Shaping a minibinder against an RNA phosphodiesterase

The target is the RNA 2',3'-cyclic phosphodiesterase of Parafannyhessea umbonata. Its binding site is built mostly from strands and loops, mixing positively charged side chains with aromatic and aliphatic patches.

Target sequence: MQSNRCANFVLPVAQDVEAEATLASPGMRPSTGEGPAMERRGPLGDDTQDTEPMAHSSGDSTVTRRLFVAALPDEGVRDELVAVQNMTLPHLDHARPTSRGNLHLTLAFLGELDREREARTLEAMRRAAENVRTEEFAVELGPVGCFQKRRGSILWQGFREDGAEGREHEGSRDGMRRLAELRATLGMRLLESGAIPEPLPPFSPHMTLARGCRLRKEEREAGMDAFLAQMNEQLAARNLAAGRLGAAKMRIDAMSLMWSHHPDGGALVYTEVARVSL

Starting binder, 92 residues: FELDLDGVKTLDDLLKELLRFLKEMKEVIKEKGDEEAVKELEELIKQFEESKDPEEKMKIVLEADRKFSIKYGGDGEEVDEALELFFKFKKQ

Folding the sequences together gives this model.
Amino acid sequence: MQSNRCANFVLPVAQDVEAEATLASPGMRPSTGEGPAMERRGPLGDDTQDTEPMAHSSGDSTVTRRLFVAALPDEGVRDELVAVQNMTLPHLDHARPTSRGNLHLTLAFLGELDREREARTLEAMRRAAENVRTEEFAVELGPVGCFQKRRGSILWQGFREDGAEGREHEGSRDGMRRLAELRATLGMRLLESGAIPEPLPPFSPHMTLARGCRLRKEEREAGMDAFLAQMNEQLAARNLAAGRLGAAKMRIDAMSLMWSHHPDGGALVYTEVARVSL
Amino acid sequence: FELDLDGVKTLDDLLKELLRFLKEMKEVIKEKGDEEAVKELEELIKQFEESKDPEEKMKIVLEADRKFSIKYGGDGEEVDEALELFFKFKKQ
């Protein structure tokens, strides 16, 4: 029986740059709030006054952190994502790769949250984990795709759809359905708790590999779709050459509350500040 | 709407690109017909243009990103990258 895994991918079709940008944004965008502009500084749990340079505007309860909720890949999946980066990015004229430590699957971007909303977020995460009443599950990595943008595309790792014409693989049966349920439950609890003022946007599960991606001149006429098809053929061949029966699998066993920050004014780091096991 | 960070070499370059980003966001929101969001973003853009403090300008971008970016197809990772450059240029 031929596998339909490559034919059934989560890739939003690159049909409309505006539509692609919209879909790329919801799951991966750390949003900014009134935090740094309206709040200030220095983490009060630390004697340092400038833990976030923007947080010095006010001295009181206005301290905020830029937060999002994610599922984190384990080291094996991170190695796989880096391998995909190494295989695909050299074929591009330009790309800004996501660092290995920053690779993640965004469930909900929250932006700048004060301490109260951060606490509500963590409570919502706990309630969502209780509500799904599920043990950990797995999702299967799918084809790479992109969100095409006028100023540089976003290359991302997708996931394979459940039950698409084939039998489910061990450990990924119903995985994408469960991921969608987890995300929907999380969104409901975030809204109910007041951590977010509006429902989350539609879920478009993906893991960003690089941003600002541009095709080389000789490949621009054939277009991004042709590039992706070639890369996905090479990925499939790589898996077969390695003797794998299927693509890599990612365990979803927790939700992580992530802090987006720049320690010492340096490189972007996503730091896990809380974790809720499923 | 999108940030173009490849040509940004200075803080002034970054701030100009951030203003362009806010204005592009406004045009996208206007096309979607959300006139109230357009008015809010116009006020933020006015504040950005009137400010002389780069930190205040960056805070305005963070607020706009939080309020509108996700809802209208923006991407918070672009803003994360802009923040990285902002801190880099401030250390110069």

The binder meets this site mainly through helix 4, which faces target Arg66, Arg211 and His262, with further contacts from helix 3 and loops. All structures and outcomes here are computed predictions, not laboratory measurements.

Is V79M, in helix 4, predicted to strengthen the binder's hold on the target?

Prediction: No, binding stays roughly where it was. Binder Val79 rests against target Arg66, whereas methionine only grazes it. The binder shifts, and its Glu78 loses a salt bridge to target Arg211. The start remains the running best.

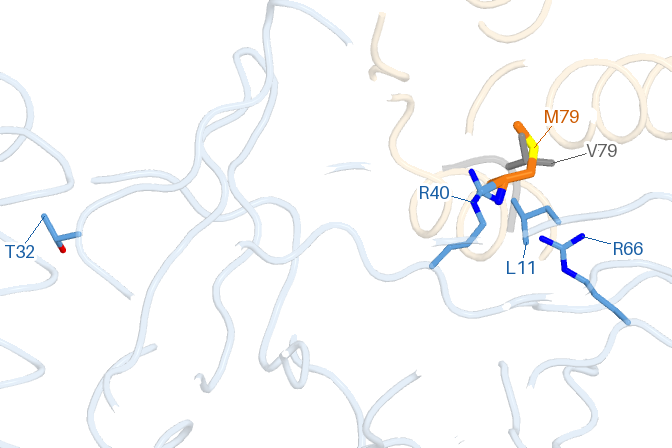
V79M is shown near target Arg40 and Arg66, with the old side chain gray, the new one orange and target residues blue. Throughout, dashed lines are the polar contacts of just the one model drawn; the text follows the consensus of the predictions, so the two can differ.

Is binding expected to be better with M58W and I70W in helix 3, plus E84H and F86Y in helix 4?

Prediction: No, far worse. This candidate cannot be placed reliably on the target. Beforehand, binder Ile70 lies against target Phe109 and binder Glu84 against target His262 and Ala267, while the other two positions make no lasting contact. Disturbing those fits may be costly, but no single change can be blamed.

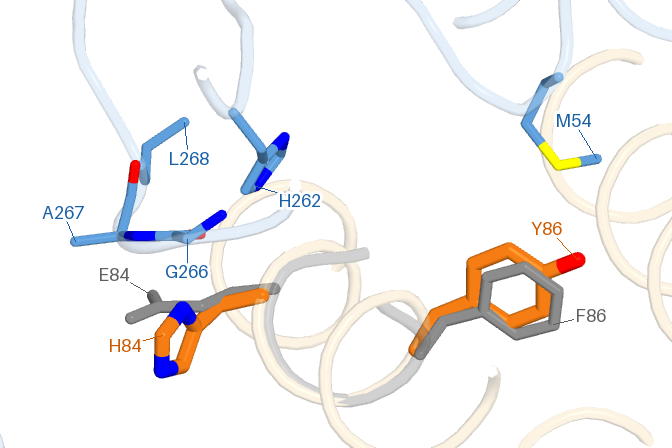
E84H and F86Y are overlaid on the earlier design's pose near target His262, Ala267 and Leu268.

Would you expect V61S, in helix 3, to make a better or a worse binder?

Prediction: A worse binder. Neither side chain keeps contact with the target, so contacts do not explain the result. Serine favors helices only weakly and is more polar, which may unsettle the binder's own packing.

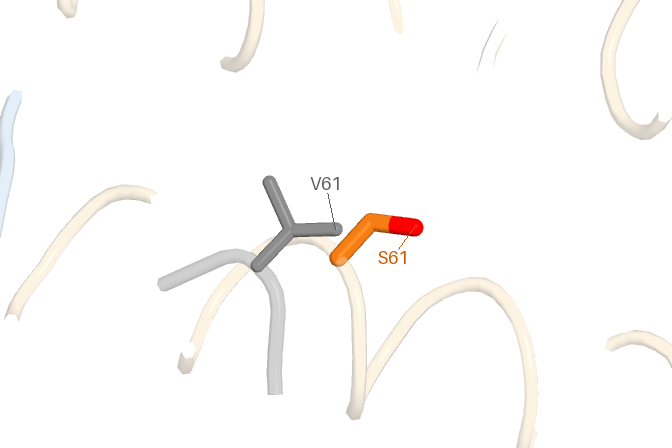
V61S is shown with no target residue close enough to draw.

Does the modelled interface fit better with L62S in helix 3, plus E78S, E81D and F86Y in helix 4?

Prediction: No, binding worsens greatly, and no dependable bound arrangement emerges. In the running best, binder Glu78 pairs with target Lys149 and Arg211, binder Glu81 pairs with target Arg96 and Arg211, and binder Leu62 brushes target Arg66. Removing one acid and shortening another plausibly breaks this charged network, though the changes are not separated.

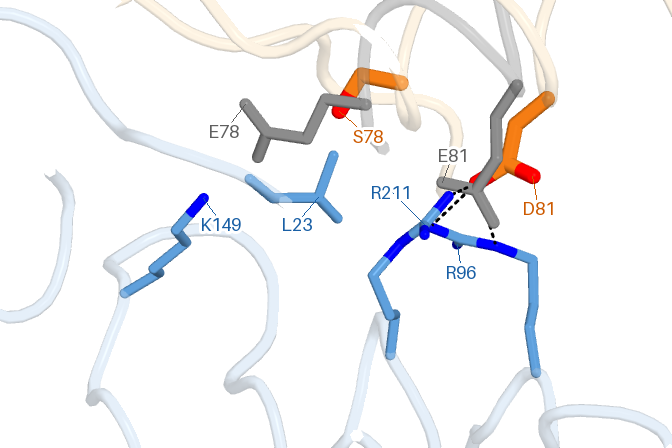
E81D and E78S are shown with target Arg96, Lys149 and Arg211.

What is the verdict on E55A and E63G in helix 3, with E77I and E84Q in helix 4?

Prediction: Strongly detrimental, leaving the binder's placement uncertain. All four changes remove acids. Binder Glu55 and Glu63 have no regular target partner, but Glu77 forms a salt bridge with target Arg211 and a hydrogen bond with Tyr270, and binder Glu84 meets target His262. Losing so much negative charge probably suits this basic site poorly.

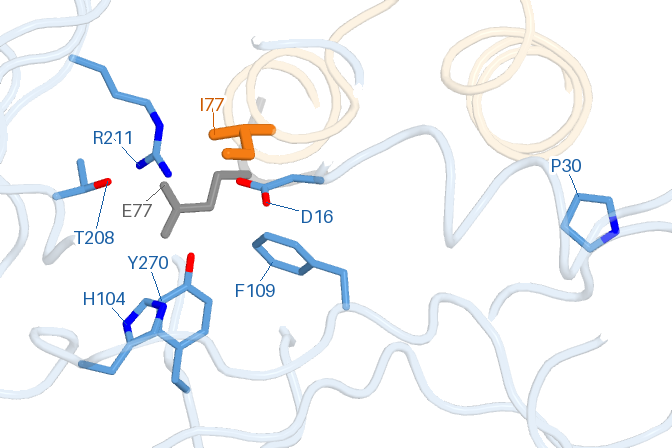
E77I is shown among target Phe109, Arg211 and Tyr270.

Is E77I alone predicted to strengthen the binder's hold?

Prediction: No, binding gets weaker. Isoleucine touches target Arg40 and Arg211, but cannot reproduce glutamate's salt bridge or hydrogen bond. The loss is milder than in the previous candidate, suggesting that the accompanying changes add harm there.

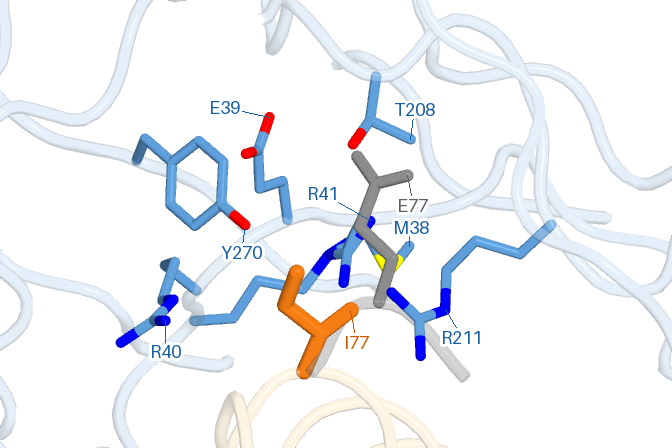
E77I is shown with target Arg40, Arg211 and Tyr270.

Is binding expected to be better with S69I in helix 3, plus G76P, V79M and F87Y in helix 4?

Prediction: Yes, better. Binder Pro76 keeps glycine's backbone hydrogen bond to target Arg66 and adds packing against Arg29 and Phe109. Proline may also steady the start of the helix. Binder Met79 retains contact with target Arg66, binder Tyr87 stays against target His262 and Gly265, and position 69 still lacks a partner. Credit belongs to the group, and all four changes enter the running best.

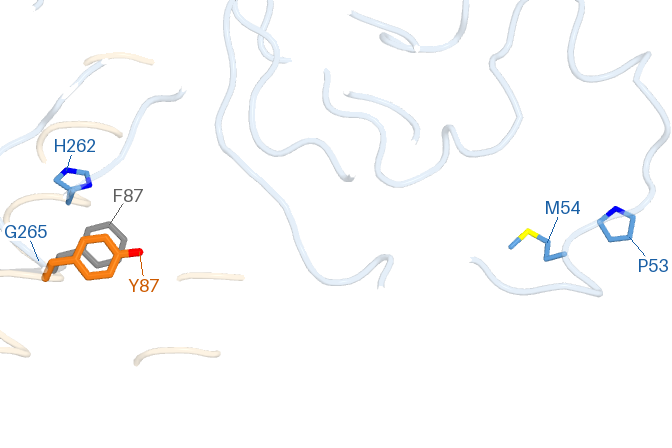
F87Y is shown beside target His262 and Gly265.

Would you expect F21Y, in helix 1, to make a better or a worse binder?

Prediction: A better binder. Neither ring holds a target contact, so the effect is probably indirect. As the binder shifts, its Ile69 reaches target Phe109, and its own Arg66 meets target Gly111 and hydrogen bonds to the backbone of target Ala195. Some salt bridges elsewhere disappear, but F21Y is carried forward.

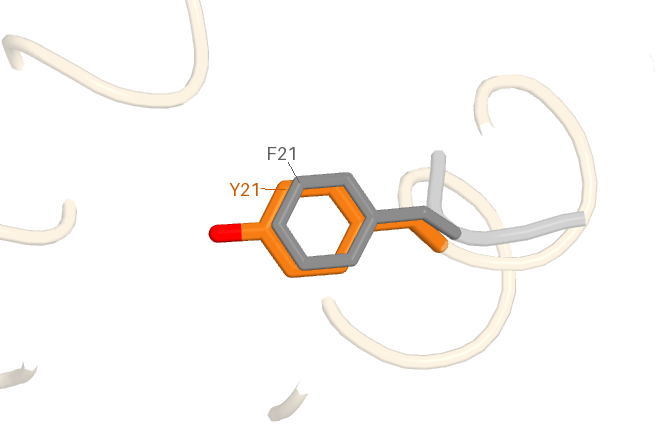
F21Y is shown with no target residue within drawing distance.

Does E77F improve the modelled fit at the interface?

Prediction: No, binding worsens. Phenylalanine nestles among target Phe68, Thr106, Phe109 and Tyr270, but gives up the salt bridge to Arg211. As with isoleucine, nonpolar packing appears not to repay the lost charge pair.

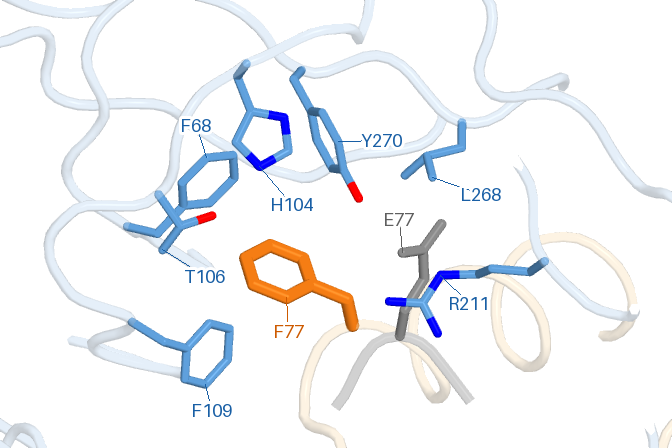
E77F is shown among target Phe68, Phe109, Arg211 and Tyr270.

What is the verdict on D75N, in the loop before helix 4?

Prediction: Detrimental. Binder Asp75 touches target Phe9 and forms salt bridges with Lys149 and Arg211. Asparagine manages only a hydrogen bond to target Arg211. Since the side chains are similar in size, charge is the likely difference.

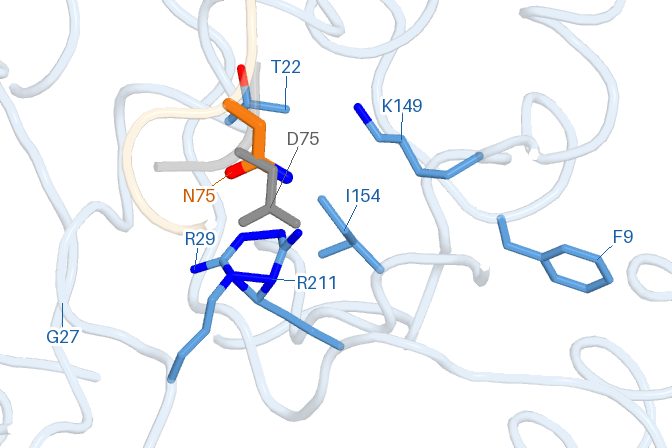
D75N is shown with target Phe9, Lys149 and Arg211.

Is D80S, in helix 4, predicted to strengthen the binder's hold?

Prediction: No, binding gets much weaker. Serine preserves the hydrogen bonds to target Ser260 and His262 and the contact with Leu268, but loses the salt bridge to target Arg66. That pairing seems important, and a new bridge from binder Asp65 to the same arginine does not compensate.

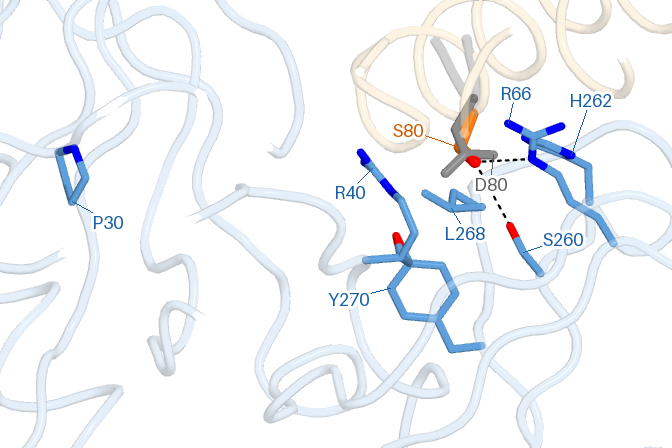
D80S is shown with target Arg66, Ser260, His262 and Leu268.

Is binding expected to be better with D80E?

Prediction: No, far worse. Glutamate keeps the links to target Arg66, Ser260 and Leu268, but the backbone hydrogen bond to His262 goes. Binder Arg66 also loses its hydrogen bonds to target Leu110 and Ala195. The longer side chain may displace the binder, so position 80 appears to need both charge and short reach.

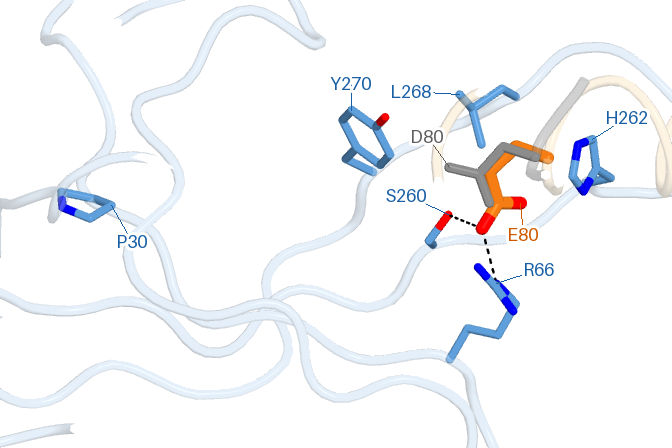
D80E is shown with target Arg66, Ser260 and His262.

Would you expect F1M, at the binder's N-terminus, to make a better or a worse binder?

Prediction: A better binder. Binder Phe1 leans on target Leu11, while methionine has no persistent partner. Nearby salt bridges to target Arg150 and Arg151 are lost, but binder Leu83 gains contact with target His262, and binder Glu84 with target Ala267. Freeing the terminus may let helix 4 settle. F1M joins the running best.

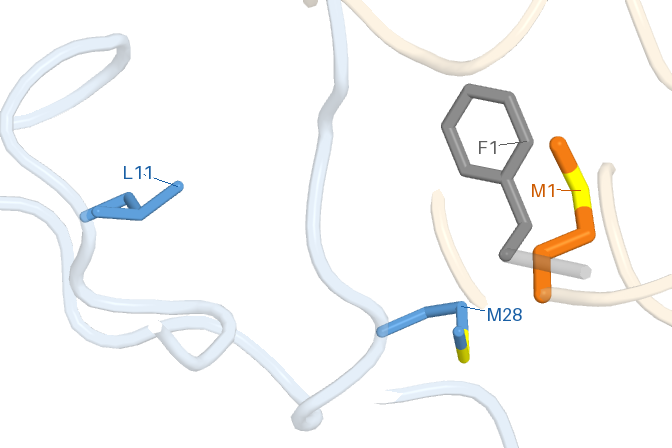
F1M is shown near target Leu11 and Met28.

Does E77M improve the modelled fit at the interface?

Prediction: No, binding worsens greatly. Binder Glu77 now lies along target Glu34, Gly35 and Pro36, hydrogen bonding to the Gly35 backbone while pairing with Arg211. Methionine retains only packing against that arginine, and the binder sits differently. Again, an uncharged substitute seems unable to do the acid's job.

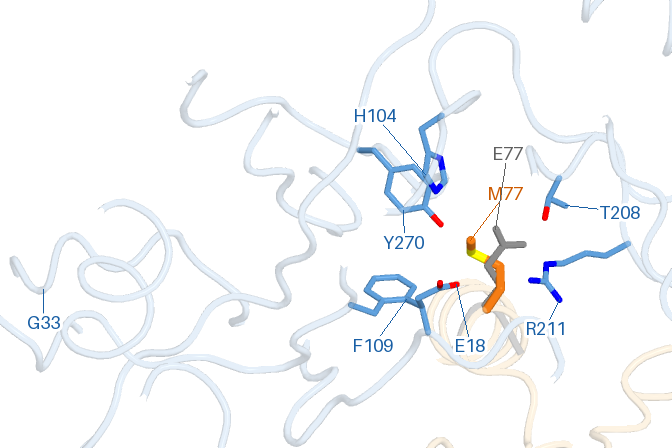
E77M is shown with target Gly33, Phe109, Arg211 and Tyr270.

What is the verdict on M79V, which restores the starting residue?

Prediction: Strongly detrimental. Both side chains touch target Arg66, but with valine, binder Leu83 loses its contact with that arginine. This hardly explains so large a drop. Because the two residues perform comparably in the starting design, methionine's value probably depends on the other retained changes.

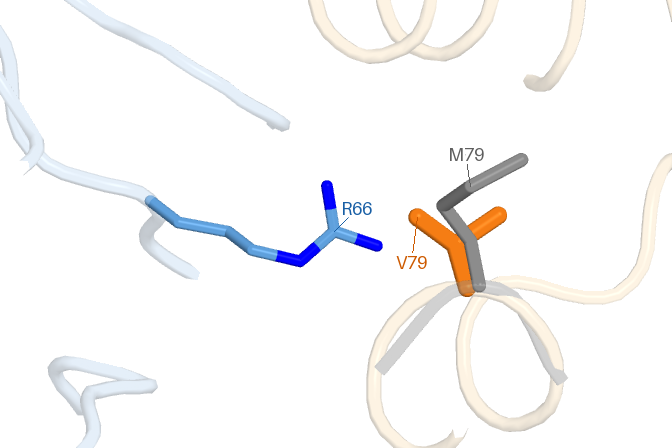
M79V is shown beside target Arg66.

The overall best carries F1M, F21Y, S69I, G76P, V79M and F87Y. It is predicted to bind far better than the start, with a confidently modelled interface.

Final sequence: MELDLDGVKTLDDLLKELLRYLKEMKEVIKEKGDEEAVKELEELIKQFEESKDPEEKMKIVLEADRKFIIKYGGDPEEMDEALELFYKFKKQ

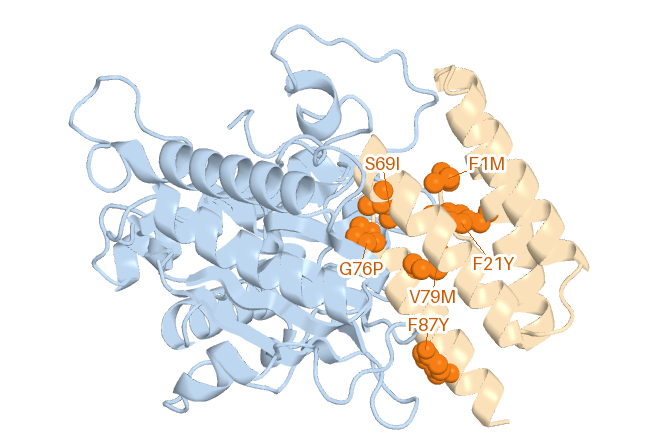
The final complex shows the target in pale blue and the binder in pale orange, with side chains that differ from the start as orange spheres.

The predictions favor an acidic helix 4 and preceding loop. Binder Asp75, Glu77, Glu78 and Glu81 engage the basic cluster of target Arg96, Lys149 and Arg211, although positions 78 and 81 are never tested alone. Position 80 favors aspartate, which pairs with target Arg66 while preserving the backbone bond to His262.

Around these charges, the favored design packs binder Ile69 and Pro76 against target Phe109, Met79 and Leu83 against target Arg66, and Glu84 and Tyr87 against target His262. Binder Met1 and Tyr21 appear to help indirectly. The predictions argue against neutralizing Asp75 or Asp80, lengthening Asp80, trading Glu77 for a hydrophobic residue, placing serine at 61, or restoring valine at 79 once the other changes are present.